The target is a DUF995 domain-containing protein from Caulobacteraceae, and the sequence shown may be a single domain of it.

Target: MLPMIFALALSAAPAPQSNAMGGDWVVDLSAKESEPYFKGMSLVLEADGRVTGSFYDSAIEAGRWREARGRTCVSFRTSEGKGPYHTSACLKGGAVEGQTWAEHRNFVFVWNARRATPADRAAPWW

Starting nanobody: EVQLVESGGGLVQPGGSLRLSCVGSGRDFEDYEFGWYRQAPGQEPEFLARIAINGKTKYADSVKGRFTISRDLAKSTVYLQMDYLKPEDTAVYYCNAGSIFSGYNAWGQGTQVTVSS

Folding the sequences together gives this model.
Amino acid sequence: MLPMIFALALSAAPAPQSNAMGGDWVVDLSAKESEPYFKGMSLVLEADGRVTGSFYDSAIEAGRWREARGRTCVSFRTSEGKGPYHTSACLKGGAVEGQTWAEHRNFVFVWNARRATPADRAAPWW
Amino acid sequence: EVQLVESGGGLVQPGGSLRLSCVGSGRDFEDYEFGWYRQAPGQEPEFLARIAINGKTKYADSVKGRFTISRDLAKSTVYLQMDYLKPEDTAVYYCNAGSIFSGYNAWGQGTQVTVSS
């Protein structure tokens, strides 16, 4: 009786805090502090390893996440109609550090993100 | 770097309509997002509408349902259609362009809209 209660696999695979990276983020793309440029990012990290949501006004496609080496990271694609943007980002200390590669534009941009507030979600750039 | 010129402002009666144009010159017009803002004397600038690179639009609550942003990529032009105009819409209207490379630094010189009997 007791061993079967213990064997209920209450040791269900410890869910990492993967949803700690989920939610709404403000992506800081500013070239300098005097010229702010922000975009929204919304992430849903699914239990099966998928990532859905939005980034830079576009829907996330083919998103995946993994927790490894002590960090949670996502990779995903977006498009603005001319070609794909590929993003890789990791949660670090309550912020997100990421980069986005646009091969079709021969460009990469490196960015940080912070949690969005209700005021951020009301902003013109959200 | 894109340069912007607004036109289409003028005097209009309350309840009337006006269409503003913002012609962009320079390379890669299709790689920019665009917005419309206005400023009345003694007031802070007000966001009105934005069109993203992929064509998705956003509107301020104060103008939603009355104003429509659109663009014609072939003509390198952004439009603001303004319907059911009210005296409180009187302001200078500015077009803005944004990109990852320039931020929101590209502004037109503005066009005056006056709504009066």

The site combines strands and loops. In the starting complex, the binder's CDR3 meets a hydrophobic patch formed by target L29, Y37, F107 and F109, with E35 nearby. CDR1 pairs its acidic residues with target K39, K82 and R105, while CDR2 lies against target D57, E80, A123 and P124.

All structures and outcomes here are computed predictions, and none has been measured. Numbering runs sequentially along each chain, without an antibody scheme. Each mutant is made from the best design so far, the incumbent, and compared with it.

## Mutant 1

G98->E/G103->L puts side chains on two CDR3 glycines that only graze target Y37. Predicted binding is much weaker, and the starting design stays the incumbent. Binder E98 settles against target Y37 and L103 against target A31, but binder Y104 leaves that tyrosine and N105 loses its hydrogen bond to target E35. The loop may need the room or flexibility that glycine provides.

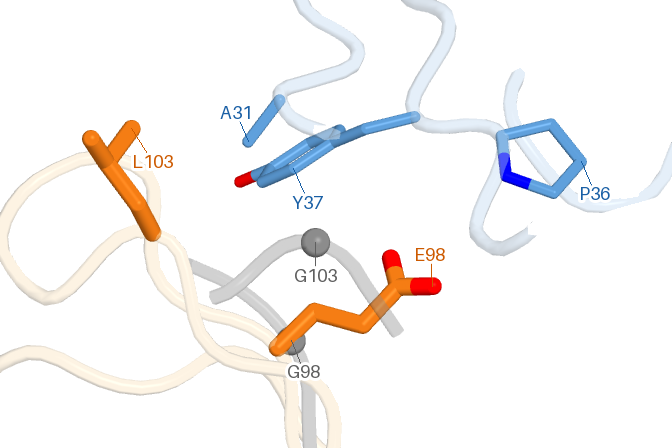
G98->E/G103->L near target A31, P36 and Y37, with the old binder laid onto the new pose, old side chains gray, new ones orange and target residues blue. Each close-up shows one of several predicted models, with close polar atoms joined by dashes; the discussion ignores those that don't recur across predictions.

## Mutant 2

In R50->S/G103->E/Y104->Q, the original arginine brushes target P124, the glycine brushes target Y37 and the tyrosine rests against Y37. This mutant is expected to be a far weaker binder. Its S50 finds no lasting partner, E103 meets target A31 and Q104 meets target E35. Binder K58 trades its bond to the target's A123 backbone for a salt bridge with D57, so the cost may be spread over both loops.

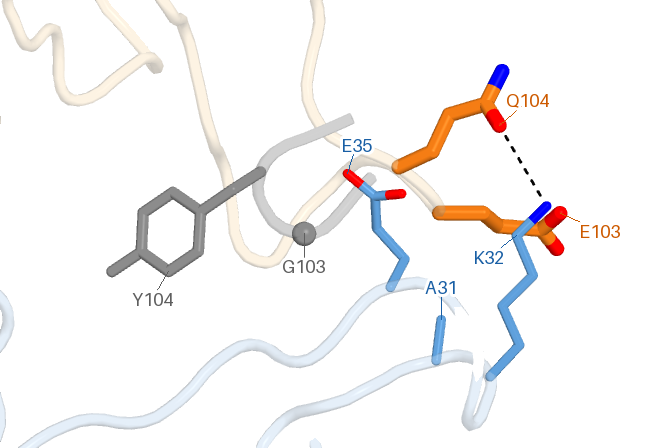
G103->E/Y104->Q beside target A31, K32 and E35, with the old binder overlaid on the new pose.

## Mutant 3

D31->V/F101->Y/G103->W replaces an aspartate paired with target K82 and R105, a phenylalanine against target F107, and the glycine near target Y37. By the model, it is much less likely to bind. No reliable placement emerges, so contacts cannot explain the result. Crowding by the tryptophan or the tyrosine's hydroxyl is one possibility.

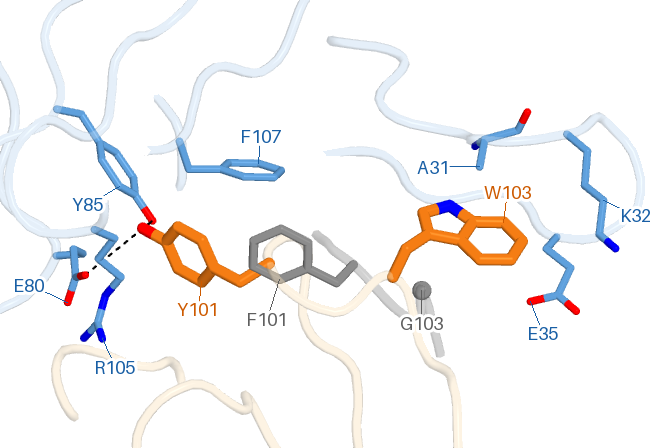
F101->Y/G103->W with target A31, E35, Y85, R105 and F107.

## Mutant 4

K58->M/Y104->T changes a CDR2 lysine that bonds to the backbone of target A123 and lies along P124, plus the tyrosine on target Y37. Predicted binding is far weaker. Binder M58 holds no consistent contact, and T104 only skims target E35 and Y37. Methionine has roughly lysine's reach but no amine to donate a hydrogen bond, which may explain part of the loss.

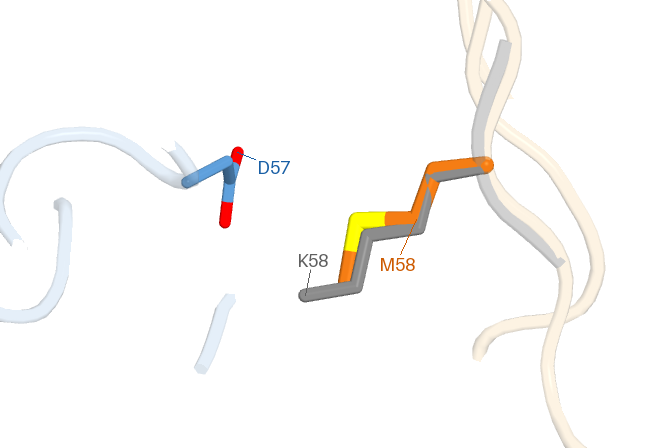
K58->M near target D57, with the old binder overlaid on the new pose.

## Mutant 5

K58->I/F101->L/Y104->M places aliphatic side chains at the binder's contacts with target A123 and P124, F107, and Y37, respectively. The model makes it much less likely to bind and cannot position it with confidence. Removing a hydrogen-bond donor and two aromatic rings together may be too disruptive, though their shares are unknown.

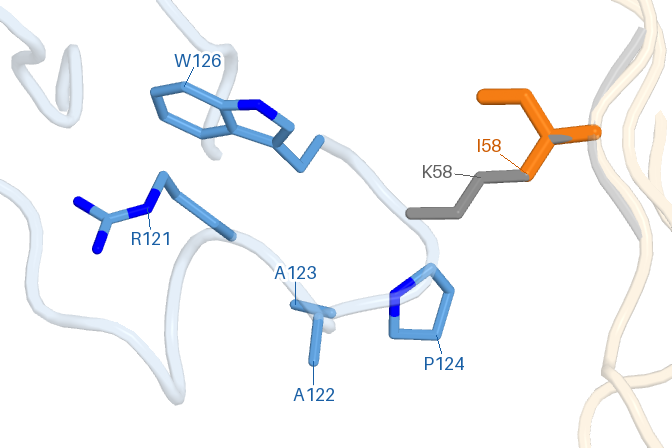
K58->I near target R121, A123, P124 and W126, with the mutant overlaid on the earlier pose.

## Mutant 6

I53->L/N54->S alters two CDR2 residues that lean on target E80, the asparagine also bonding to the backbone of target D57. A weaker binder is expected. Both replacements still reach E80, but that backbone bond goes, as does the bond from binder N105 to target E35. Small changes in shape may be enough to unsettle the fit.

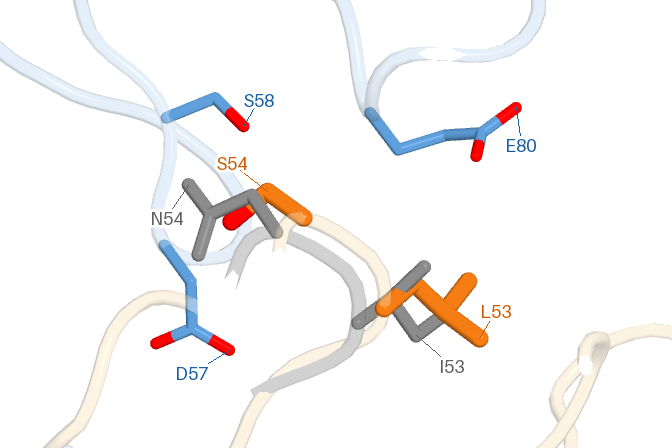
I53->L/N54->S beside target D57, S58 and E80.

## Mutant 7

D31->N/K58->G/S99->F swaps the aspartate bridging target K82 and R105, the lysine at target A123 and P124, and a CDR3 serine that grazes target Y37. Predicted binding is much weaker. The nanobody shifts, with its N31 bonding to the backbone of target K82, F99 lying on target R105, and G58 scarcely reaching target P124. Binder I100 slips off target L29 and Y37, a loss the new contacts apparently cannot offset.

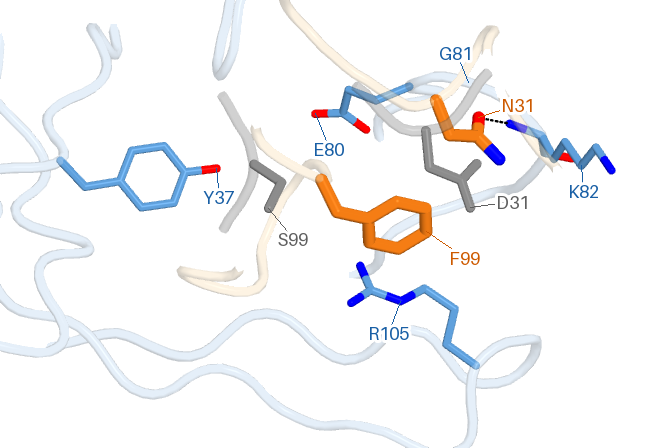
D31->N/S99->F with target Y37, E80, K82 and R105.

## Mutant 8

S102->K/Y104->H modifies a serine in faint contact with target E35 and the tyrosine against target Y37. This mutant is less likely to bind, by the model. Its K102 forms no lasting pair with E35, and H104 merely brushes that glutamate. Hydrogen bonds from binder N54 and N105 also disappear. A nearby positive charge seems insufficient unless it actually engages the acid.

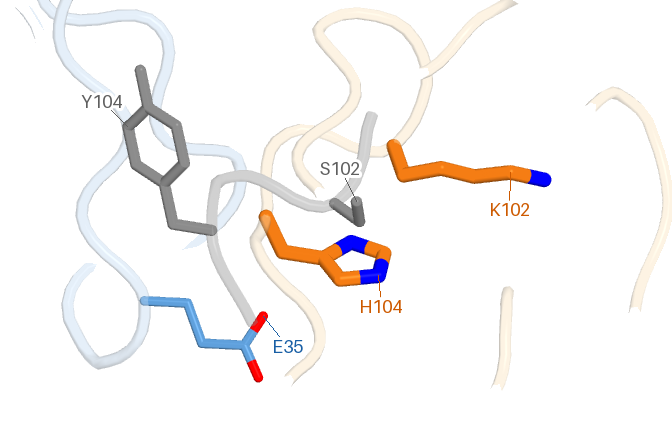
S102->K/Y104->H near target E35, with the old binder overlaid on the new pose.

## Mutant 9

E33->D/G98->Y shortens a CDR1 glutamate that pairs with target K39 while sitting near the like-charged D57, and enlarges a glycine beside target Y37. Predicted binding is weaker. In a shifted pose, binder D33 bonds to Y37 instead of K39, and Y98 lies against target E35 and Y37. Binder A52, I53 and N54 lose contacts with target D57 and E80. The shorter acid may not reach the lysine, or the new ring may displace the nanobody.

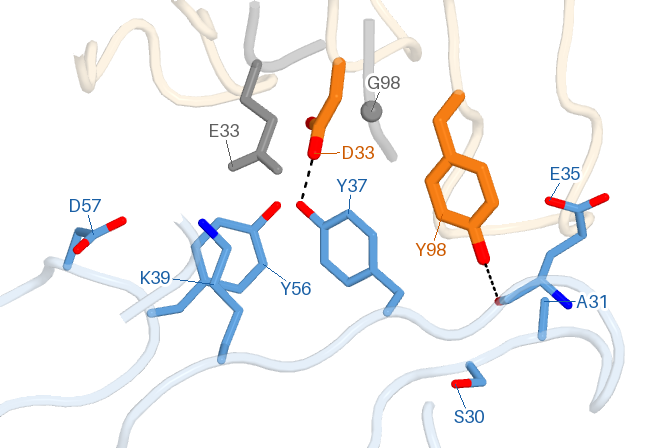
E33->D/G98->Y with target E35, Y37, K39, Y56 and D57.

## Mutant 10

I53->L/I100->V/Y104->E changes the isoleucine on target E80, the isoleucine nestled among target L29, Y37, F107 and F109, and the tyrosine on Y37. It is expected to be a weaker binder. The pose moves, and although binder L53 keeps its contact, V100 gives up target Y37 and F107 while gaining Y56. Binder E104 hardly engages. Valine probably fills the patch less well, and the new acid may be unwelcome near target E35.

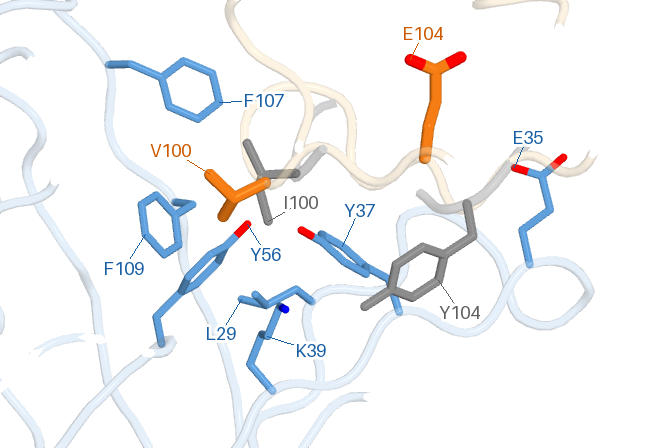
I100->V/Y104->E with target L29, E35, Y37, Y56, F107 and F109.

## Mutant 11

K56->S/I100->D/G103->A involves a lysine that skims target D57, the isoleucine in the hydrophobic patch, and the glycine near target Y37. Binding is much less likely by the model, which settles on no dependable pose. The aspartate is the chief suspect, since burying a charge among nonpolar side chains is costly, but it is not tested alone.

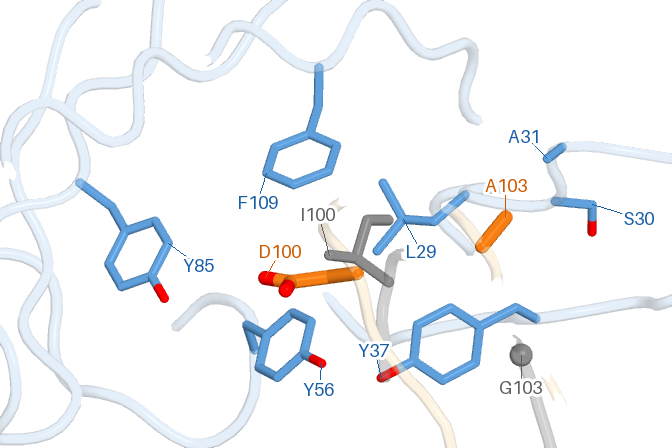
I100->D/G103->A with target L29, A31, Y37, Y56 and F109.

## Mutant 12

E33->Q/F101->M neutralizes the partner of target K39 and replaces the ring against target F107. Predicted binding is far weaker, leaving the starting design in place. Binder Q33 hydrogen-bonds to target K39 and D57, and M101 touches target R105 and F107, but the pose shifts and binder I100 and Y104 leave target Y37. Neutral bonds and a flexible chain may be poor substitutes for a salt bridge and an aromatic ring.

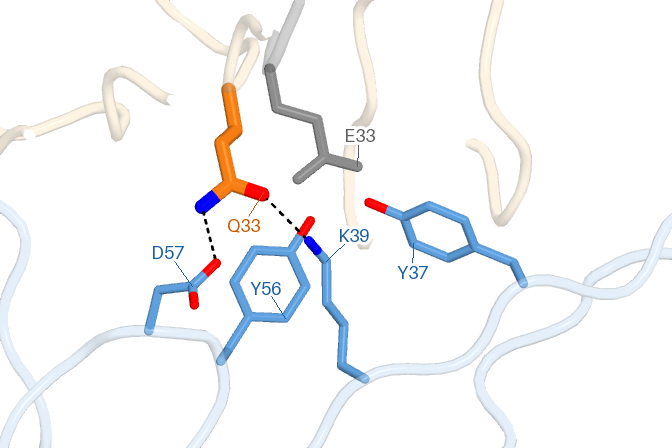
E33->Q among target Y37, K39, Y56 and D57.

## Mutant 13

S102->R/Y104->G/N105->H rewrites three CDR3 residues: the serine grazing target E35, the tyrosine on target Y37, and the asparagine bonded to E35. Predicted binding is stronger, and this mutant becomes the incumbent with all three mutations.

The roles are redistributed. Binder R102 forms a salt bridge with E35, H105 takes over the contact with Y37, and G104 hardly touches either. Binder G103 gains a backbone-to-backbone hydrogen bond with target A31, I100 moves from target Y37 to Y56, and F101 adds target R105. The tyrosine at binder position 104 is therefore replaceable in this setting. Glycine may let the loop resettle while its neighbours cover the site, though no single mutation can claim the gain.

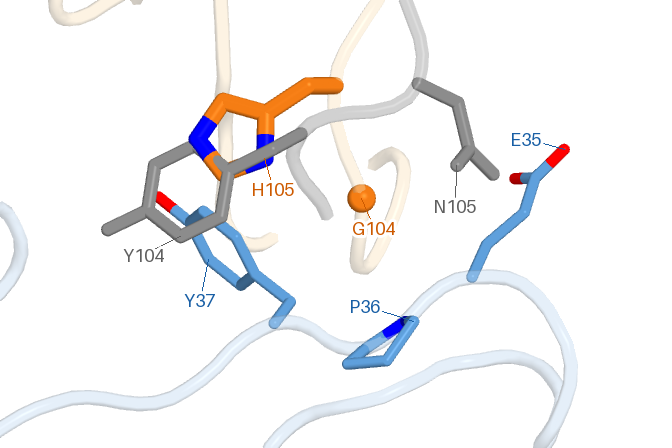
Y104->G/N105->H beside target E35, P36 and Y37, with the old binder overlaid on the new pose.

## Mutant 14

I53->T/G98->R/G104->D alters the isoleucine on target E80 and two glycines lightly touching target Y37, with G104 also near target E35. Against the new incumbent, a weaker binder is expected. Binder R98 bonds to the backbone of target P36 and rests on Y37, but T53 nearly loses E80 and D104 has no stable partner. Binder E33 loses the hold on Y37 that it has in the incumbent, so the arginine may simply displace a useful contact.

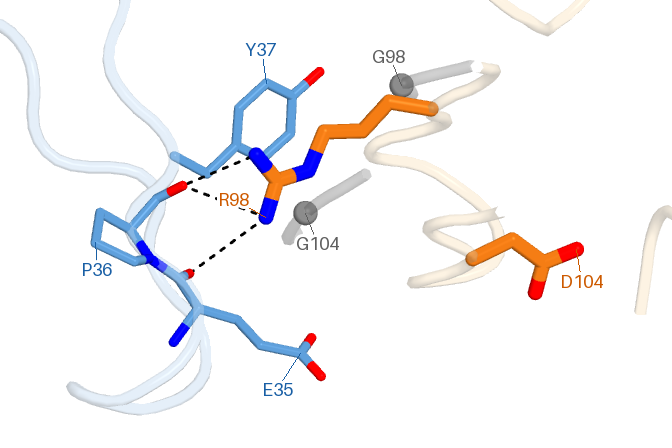
G98->R/G104->D near target E35, P36 and Y37.

## Mutant 15

E33->N/R50->H/I100->E changes three well-connected residues. In the incumbent, binder E33 engages target Y37 and K39, R50 pairs with target D57 and bonds to the P124 backbone, and I100 sits among target L29, Y56, F107 and F109. The mutant is far less likely to bind, by the model, and its placement is uncertain. Removing salt-bridging side chains while putting a charge into the hydrophobic patch plausibly leaves little to anchor it.

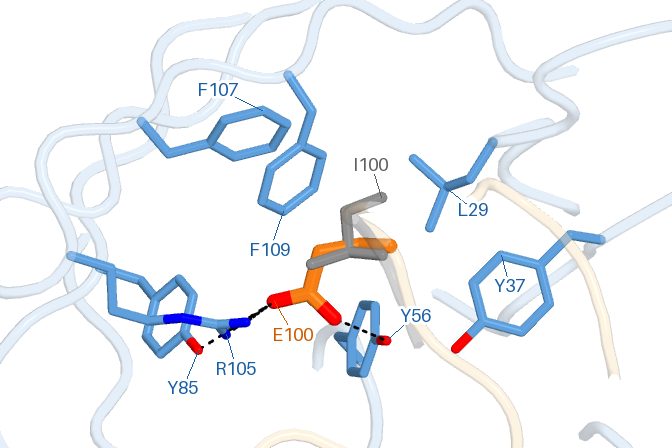
I100->E with target L29, Y37, Y56, Y85, F107 and F109.

## Mutant 16

G98->Q/G104->E substitutes the glycines that skim target Y37 and, for G104, E35. Predicted binding is weaker. Binder Q98 bonds to the backbone of target P36 and lies on Y37, while E104 finds nothing to hold. Binder I100 loses target Y56, and G103 loses its backbone bond to target A31. As in mutant 14, side chains at these positions seem to disturb more than they add.

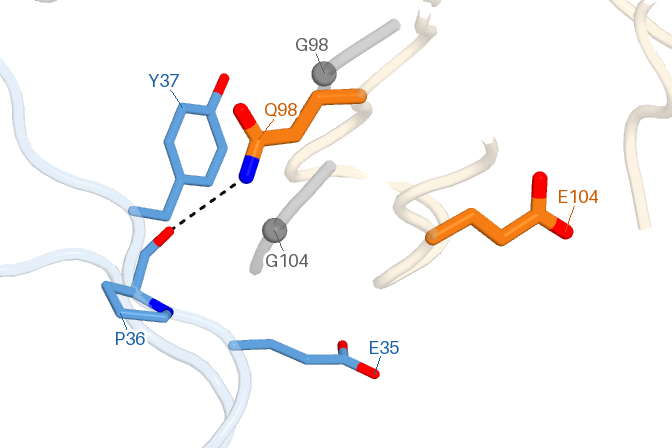
G98->Q/G104->E near target E35, P36 and Y37.

## Mutant 17

D31->A/N54->V replaces the aspartate paired with target K82 and R105, and an asparagine that now only brushes target D57, S58 and E80. It is expected to be a stronger binder, and both mutations pass into the new incumbent.

Binder A31 rests against target R105, which now forms salt bridges with binder D28 and E30. Binder V54 remains a light contact, while I53 gains target Y56. The small alanine may let neighbouring acids reach the arginine. Valine and asparagine at position 31 appear in poorer mutants, but alongside other changes, and here too the separate contributions are unresolved.

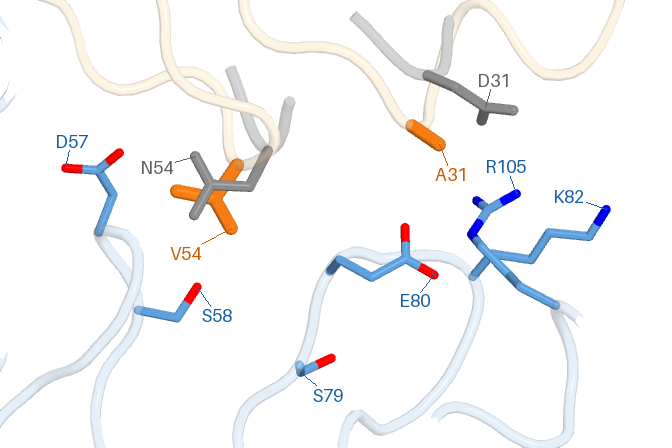
D31->A/N54->V with target D57, S58, S79, E80, K82 and R105.

## Mutant 18

D28->N/S99->E changes the aspartate now paired with target R105 and a serine whose backbone bonds to target Y37. Predicted binding is much weaker, so neither mutation is kept. Binder E99 takes up the salt bridge with R105, while N28 drifts out of contact and E30 loses the arginine. Binder I100 also leaves target L29. Reaching R105 from CDR3 instead of CDR1 probably pulls the loop out of its preferred seat.

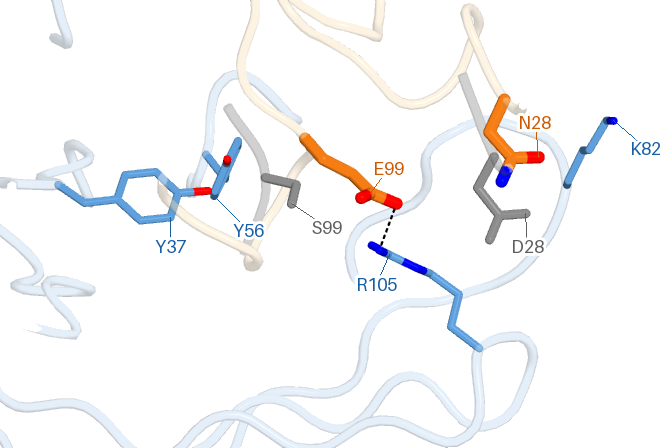
D28->N/S99->E with target Y37, Y56, K82 and R105.

## The resulting design

Mutant 17 is the best overall, carrying D31->A/N54->V/S102->R/Y104->G/N105->H. Its predicted binding is stronger than the starting design's, with moderate confidence in the modelled interface.

Final nanobody: EVQLVESGGGLVQPGGSLRLSCVGSGRDFEAYEFGWYRQAPGQEPEFLARIAIVGKTKYADSVKGRFTISRDLAKSTVYLQMDYLKPEDTAVYYCNAGSIFRGGHAWGQGTQVTVSS

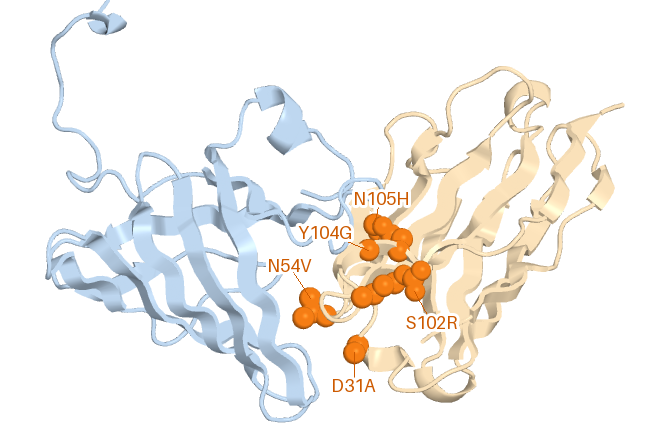
The final complex, with the target pale blue, the binder pale orange and side chains that differ from the start as orange spheres.

## What the predictions favor

The predictions favor a hydrophobic anchor ringed by complementary charges. Binder I100 fits among target L29, Y56, Y85, T100, F107 and F109, with binder F101 against target R105 and F107. Around them, binder acids D28 and E30 cover target R105 and K82, aided perhaps by a small residue at 31, and E33 reaches target K39 and Y37.

In CDR2, the model favors long basic side chains: R50 for target D57 and the P124 and W126 backbone, and K58 for the target's A123 backbone. Nonpolar binder I53 lies against target Y56 and E80, and framework F47 against P124. In CDR3, it favors glycines at 98, 103 and 104, a small residue at 99, and H105 against target Y37. Binder R102 belongs to the same favored combination, although its salt bridge with target E35 is not among the final design's main contacts.

Every mutant varies several positions, so these preferences are inferences. They argue against a charge or a smaller side chain at binder 100, against replacing F101, against shortening or neutralizing E33, and against adding CDR3 bulk for new contacts that displace existing ones.